User: How does an antibody grip a site where greasy tryptophans lie among polar and charged side chains that need partners once water is displaced? My target is a bacterial DUF2958 domain-containing protein.

Target: MELIPTNIEQRLPPLYATEHVKLGDKIVHVKLFTPWTNWTWFVIEYNPETRICWGLVEGHETEWGYFSLDEIEAVEGRGGLRIERDIHFSVSSVRRLVEQGEIRGLV

Starting antibody Fv: VH: EVQLLQSGAELVRPGALVKLSCKASGFTFTRLAIHWVKQRPEQGLEWFGWILIYKNLAIYDPKFQGKASITADTSSNTAYLQLSSLTSEDTAVYYCAGNIPPRSNMEYWGQGTSVTVSS VL: DVLMTQTPLSLPVSLGDQASISCRSSQSFTFLGLSSFVEWYLQKPGQSPKLLIYKTSNRASGVPDRFSGSGSGTDFTLKISRVEAEDLGVYYCFQSSYELFTFGGGTKLEIK

Predicted structure:
């Protein structure tokens, strides 16, 4: 599957574009996940030329950071599984995702 | 909330085949993944396979390849486990357990189906 | 082949005691900075297993705060700060990482 399709790419702010936006008010446009374990990526900003994302990584801890879409696409799990885009994800603020329990809160 | 209801106990002879069912309700079946877990009498839990229903993709522990066949029927919201060439080693309780991606943990459990293989 | 080794196999306690259960994997997994997770399940007598802890330290819904999980690398721990009668049963760790879907051998929590 295409992890950041063109229609979503067009909506995504470029890197640094939301730096003045409060953390809770930042908008997550894409949720990526591993089907075989509990790793999740919440994409807030994206550079289509470098394919570098910025957002939240929900793994052992919740961390803000940069991550490479090329590296994510290269991941292969057990039985040939891939990291997927959650097609049931609705565009949401970080605050809403914390309230819904999708993200463990940001301290 | 997802509920998993498993079929009743089976008493079967060696060499036979058995097909166990796991009917899901309370959530969209095609968004589930269903795991199968074996527990021999007075023994621990052993994961041996799962099916990602939205992909129609079943994945097995290699030790169970050829022994187990995992399928799903979206028209009846039911996952199936077929066990072939039964031996006394297959006498166990078989659980189905479910997750809703993106979470991968087995959050929902069926009540288990007892399979007894007797000579 | 990766093994999940639990210690102890049997843990007799008095009600109100602290209990500590250890789980060790034979291999450490890190992939693209992604570390392994452990889940903890409780199987009470005559019941199906129930998820207690996911992502090593997150309590599942409805799980009391006397349960806590910790660990990293190959070493993981489940602690019960004050054991109650409803906590008795067999505890299993489970690794759901990139290459492993494996239960530990179990730890039976029982009254002295």
């Amino acid at each position: 599957m295409e992890l950041i399709p063109t229609n979503i790419e067009q909506r995504l702010p470029p890197l640094y574009a939301t730096e003045h936006v409060k953390l809770g008010d930042k908008i997550v446009h894409v949720k990526l996940f591993t089907p075989w374990t509990n790793w999740t990526w919440f994409v807030i900003e994206y550079n289509p030329e470098t394919r570098i994302c910025w957002g939240l990584v929900e793994g052992h801890e919740t961390e803000w950071g940069y991550f490479s879409l090329d590296e994510i696409e290269a991941v292969e799990g057990r039985g040939g599984l891939r990291i997927e885009r959650d097609i049931h994800f609705s565009v949401s603020s970080v605050r809403r995702l914390v309230e819904q329990g999708e993200i463990r809160g940001l301290v | 909330e997802v509920q998993l209801l498993q079929s009743g106990a089976e008493l079967v002879r060696p060499g036979a085949l058995v097909k166990l069912s796991c009917k899901a309700s309370g959530f969209t079946f095609t968004r589930l993944a269903i795991h199968w877990v074996k527990q021999r009498p007075e023994q621990g839990l052993e994961w041996f396979g799962w099916i990602l229903i939205y992909k129609n993709l079943a994945i097995y522990d290699p030790k169970f390849q050829g022994k187990a066949s995992i399928t799903a029927d979206t028209s009846s919201n039911t996952a199936y486990l077929q066990l072939s060439s039964l031996t006394s080693e297959d006498t166990a309780v078989y659980y189905c357990a479910g997750n809703i991606p993106p979470r991968s943990n087995m959050e929902y459990w069926g009540q288990g189906t007892s399979v007894t293989v007797s000579s | 082949d990766v093994l999940m080794t639990q210690t102890p196999l049997s843990l007799p306690v008095s009600l109100g005691d602290q209990a500590s259960i250890s789980c060790r994997s034979s291999q450490s997994f890190t992939f693209l900075g992604l570390s392994s997770f452990v889940e903890w399940y409780l199987q009470k007598p005559g019941q199906s297993p129930k998820l207690l802890i996911y992502k090593t330290s997150n309590r599942a819904s409805g799980v009391p705060d006397r349960f806590s999980g910790s660990g990293s690398g190959t070493d993981f721990t489940l602690k019960i700060s004050r054991v109650e009668a409803e906590d008795l049963g067999v505890y299993y760790c489970f690794q759901s990482s990139y290459e492993l879907f494996t239960f530990g051998g179990g730890t039976k929590l029982e009254i002295k």

Reply: It needs both nonpolar packing and polar pairing. At the start, heavy W50 and light Y98 and F101 gather around target W36, while salt bridges join heavy K55 to target E84 and light K55 to target E58. Numbering is sequential along each chain. The structures, and the binding verdicts drawn from them, are computed rather than measured.

User: Taking the best design so far as the baseline, does light F37L outperform it?

Reply: Yes, by a large predicted margin, and it becomes the baseline. In CDR-L1, leucine touches the same target residues as phenylalanine: N38, W39, G59 and H60. New contacts appear elsewhere, including light L32 with target I72 and light T56 with target H60. The smaller side chain may let the surrounding loops settle closer.

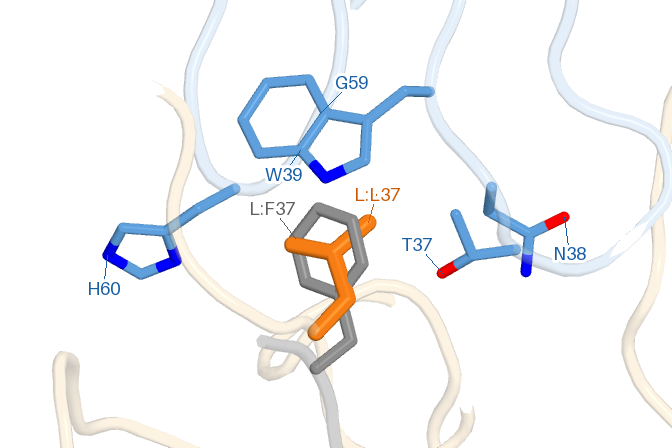
Light F37L near target T37, N38, W39, G59 and H60, with the old side chain gray, the new one orange and target residues blue. Only one of the repeated predictions is pictured each time, with dashes for its possible hydrogen bonds; the text goes by what most predictions agree on, which may be fewer bonds.

User: If we swap in light S96D and S97D together, does the antibody hold on differently?

Reply: Yes, it is predicted to hold better, and both swaps stay. In CDR-L3, position 96 trades a hydrogen bond to the backbone of target W36 for one to target T37. Position 97 gives up a faint touch on W36. Since they change together, neither can take the credit alone.

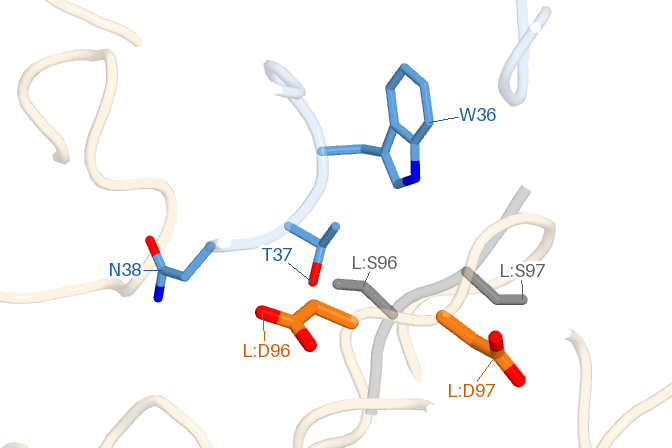
Light S96D and S97D with target W36, T37 and N38.

User: Where does heavy R31S stand relative to the baseline?

Reply: Far behind in predicted binding, so arginine stays. This CDR-H1 residue lies against target H88 and hydrogen-bonds to it, whereas serine makes no lasting contact. It is probably too short to reach.

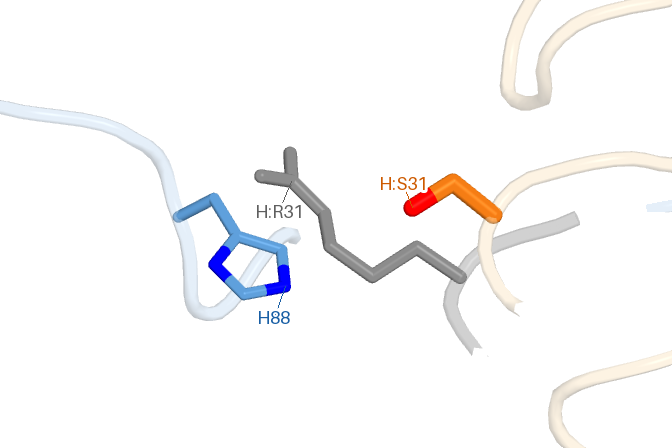
Heavy R31S with target H88.

User: Does heavy N105D outperform the baseline?

Reply: Yes, it is predicted to bind better and is carried forward. Both side chains hydrogen-bond from CDR-H3 to target N38, so the contacts alone don't explain the gain. Aspartate has nearly the same shape, but its carboxylate may accept a stronger bond from the target's amide.

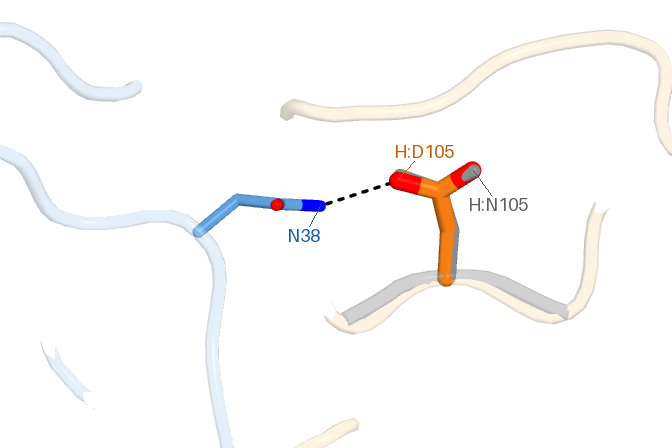
Heavy N105D with target N38.

User: Does swapping in light S35K change the hold?

Reply: Not really, as modelled, and serine stays. This CDR-L1 position bonds to target W39 through its backbone, which lysine does too. That probably explains the tolerance.

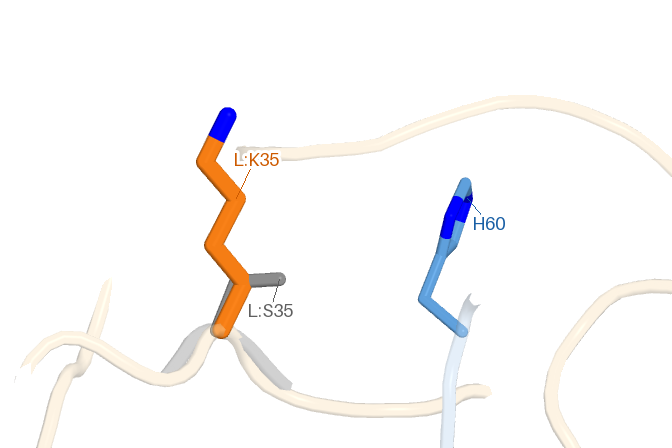
Light S35K with target H60.

User: Where does light T56E stand?

Reply: Behind the baseline in the predictions, so it is dropped. Threonine in CDR-L2 only grazes target H60, while glutamate rests on it and adds a hydrogen bond. However, light F31, L32 and K55 lose their packing against target T37, I72 and G59, respectively. Those losses may outweigh the new bond.

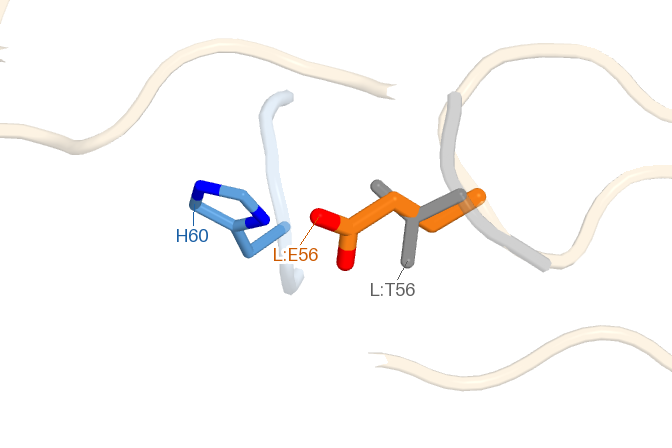
Light T56E with target H60.

User: Does light D96E beat the baseline?

Reply: No, the designs are predicted to perform alike, and aspartate stays. Glutamate still engages target T37, now by packing and a bond from its own backbone. There seems to be room for the extra length, but no reward.

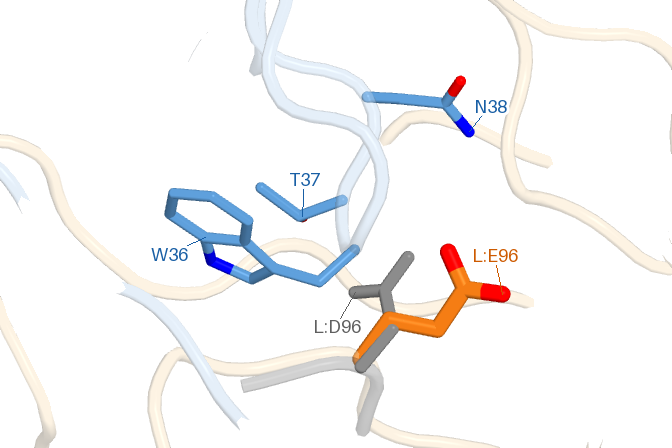
Light D96E with target W36, T37 and N38.

User: With light Y98F, does the antibody hold on any differently?

Reply: The computed hold is much the same, so tyrosine remains. Either ring in CDR-L3 lies against target W36, and phenylalanine also meets target R78. The hydroxyl appears dispensable.

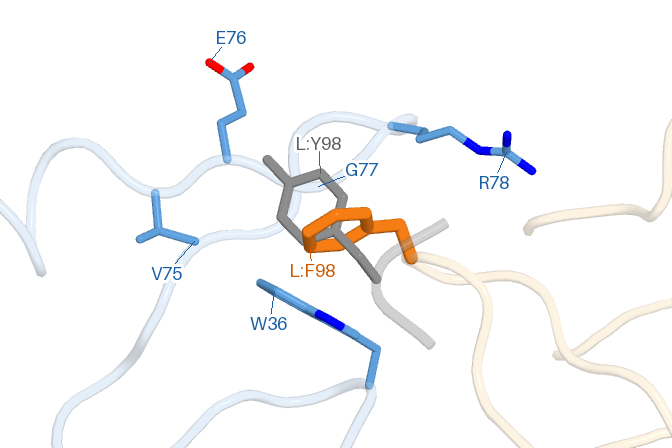
Light Y98F with target W36 and V75 through R78.

User: How does light L100F stand against the baseline?

Reply: Level in predicted binding, and it is not kept. Both residues merely brush target R78 from CDR-L3, so the ring apparently finds little more to bury. The bond between light D96 and target T37 disappears without an evident net cost.

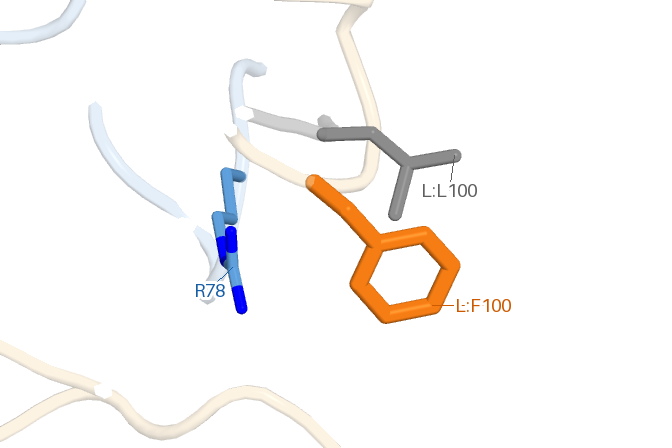
Light L100F with target R78.

User: Does light N58I outperform the baseline?

Reply: No, their predicted binding is similar, and asparagine stays. Its hydrogen bond from CDR-L2 to target R104 gives way to packing by isoleucine. Arginine offers both a polar tip and a hydrocarbon stem, so one contact may substitute for the other.

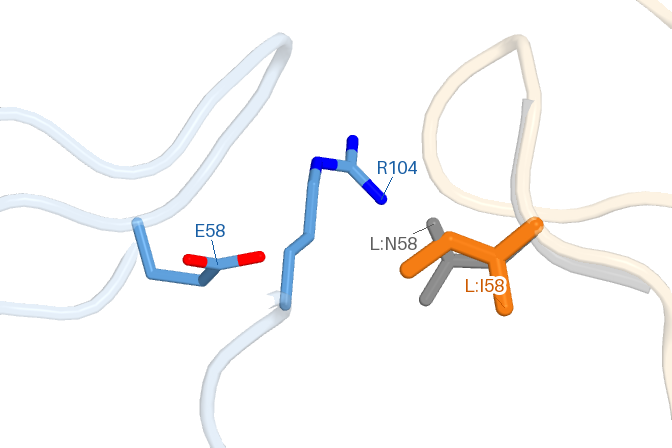
Light N58I with target E58 and R104.

User: If we swap in light D96N, does the hold change?

Reply: Not appreciably in the model, so the baseline stands. Asparagine leans on target T37 but bonds to the backbone of target W36, as the original serine does. This suggests that neither the negative charge at 96 nor its bond to T37 is essential.

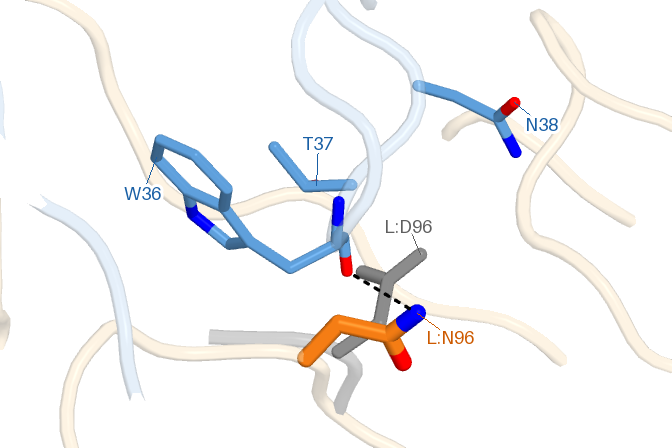
Light D96N with target W36, T37 and N38.

User: Where does light L37Y place?

Reply: Behind the baseline in predicted binding, so leucine stays. Tyrosine keeps the same target neighbours and adds a hydrogen bond to the backbone of target G59. Yet light F31 loses target T34 and T37, and light L32 loses target V75. A bulky ring here may disturb the rest of CDR-L1.

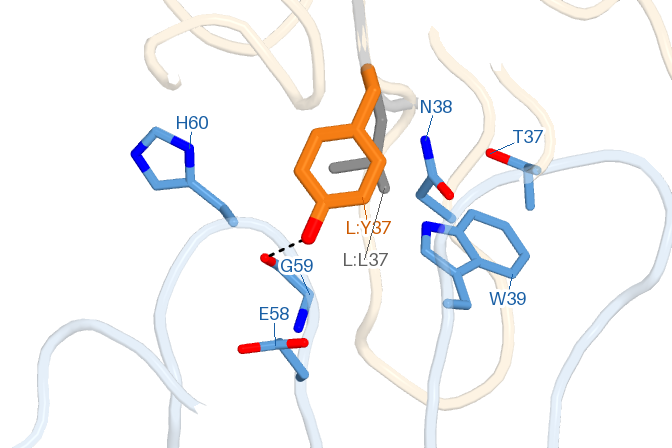
Light L37Y with target T37 through W39 and E58 through H60.

User: Does heavy L57Q do better than the baseline?

Reply: No, they are expected to bind alike, and leucine is retained. Its glancing contact from CDR-H2 with target L81 is replaced by a hydrogen bond to the backbone of target G79. That bond may only repay the cost of taking the amide out of water.

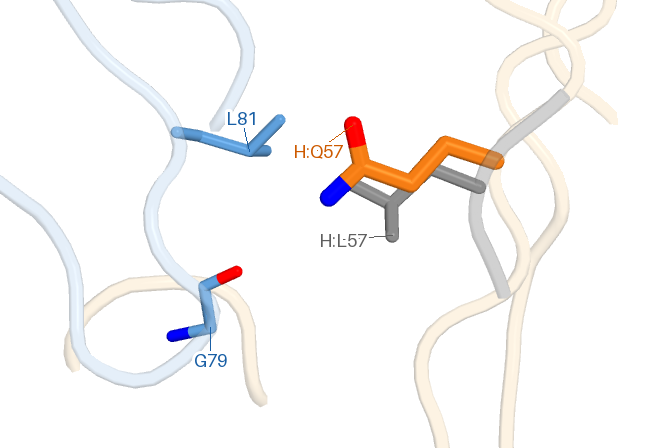
Heavy L57Q with target G79 and L81.

User: Do light L37F and Y98P together alter the hold?

Reply: Yes, this design is predicted to lose hold, and neither swap is kept. Phenylalanine retains leucine's partners, and proline still touches target W36. Despite new bonds to target H60 elsewhere, light F31 comes away from target T34, T37 and W39. That fits crowding by a ring at 37, though proline's backbone constraint could also contribute.

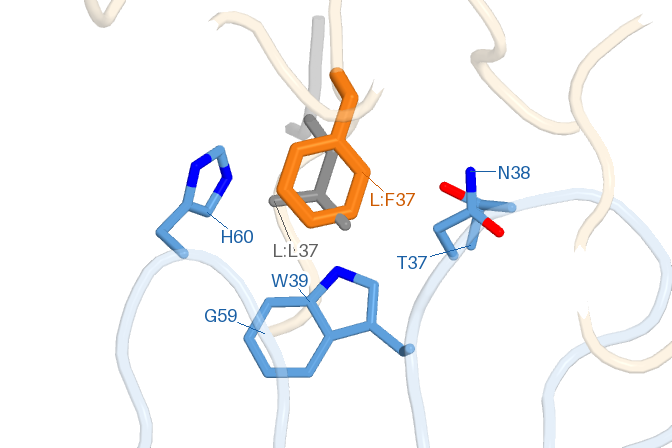
Light L37F with target T37, N38, W39, G59 and H60.

User: Where does the design with heavy R103N and light L34F stand?

Reply: Far behind in the predictions, leaving the baseline unchanged. Heavy 103 in CDR-H3 hardly meets target N38 either way. Light 34 in CDR-L1 keeps target W39 but exchanges W41 for V57. Hydrogen bonds from light S35 to target W39 and light N58 to target R104 also vanish. The ring may displace its loop, but the effects of the two swaps cannot be separated.

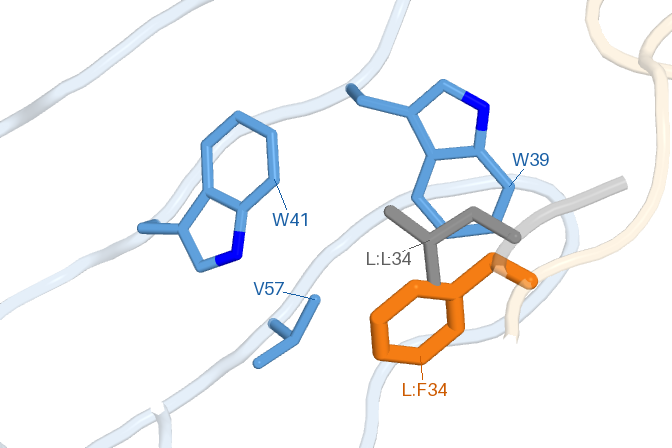
Light L34F with target W39, W41 and V57.

User: Which design is best overall?

Reply: The one carrying heavy N105D with light F37L, S96D and S97D. It is predicted to bind far better than the start, with a confidently modelled interface.

Its sequence: VH: EVQLLQSGAELVRPGALVKLSCKASGFTFTRLAIHWVKQRPEQGLEWFGWILIYKNLAIYDPKFQGKASITADTSSNTAYLQLSSLTSEDTAVYYCAGNIPPRSDMEYWGQGTSVTVSS VL: DVLMTQTPLSLPVSLGDQASISCRSSQSFTFLGLSSLVEWYLQKPGQSPKLLIYKTSNRASGVPDRFSGSGSGTDFTLKISRVEAEDLGVYYCFQDDYELFTFGGGTKLEIK

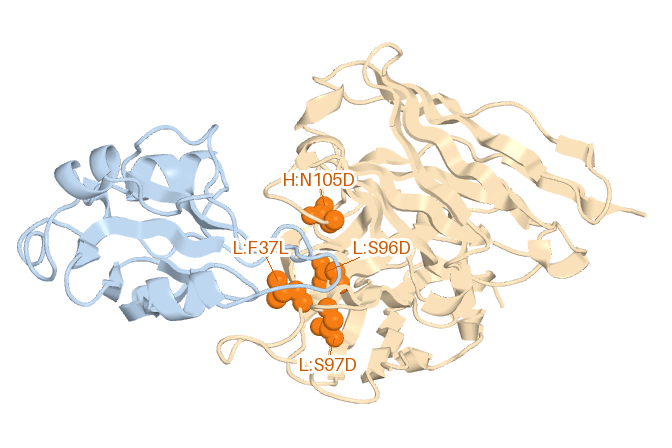
The whole final complex, with the target pale blue, the antibody pale orange and side chains that differ from the start as orange spheres.

User: What does this target want from a binder?

Reply: The predictions favor a snug, nonpolar CDR-L1. Light F31, L32 and L34 cover the patch around target W39, W41 and V75, and light 37 prefers leucine to either ring tried. Aromatic residues at heavy 50 and light 98 and 101 surround target W36.

Among polar contacts, they favor arginine at heavy 31 against target H88 and aspartate at heavy 105 against target N38. Both K55 salt bridges persist, though no swap tests them. The aspartates at light 96 and 97 help as a pair, with glutamate or asparagine serving equally at 96. Light 35, 58 and 100 and heavy 57 tolerate the swaps tried.

The predictions argue against serine at heavy 31, rings at light 37, glutamate at light 56, and heavy R103N combined with light L34F. They also disfavor gaining a hydrogen bond at the expense of CDR-L1 packing.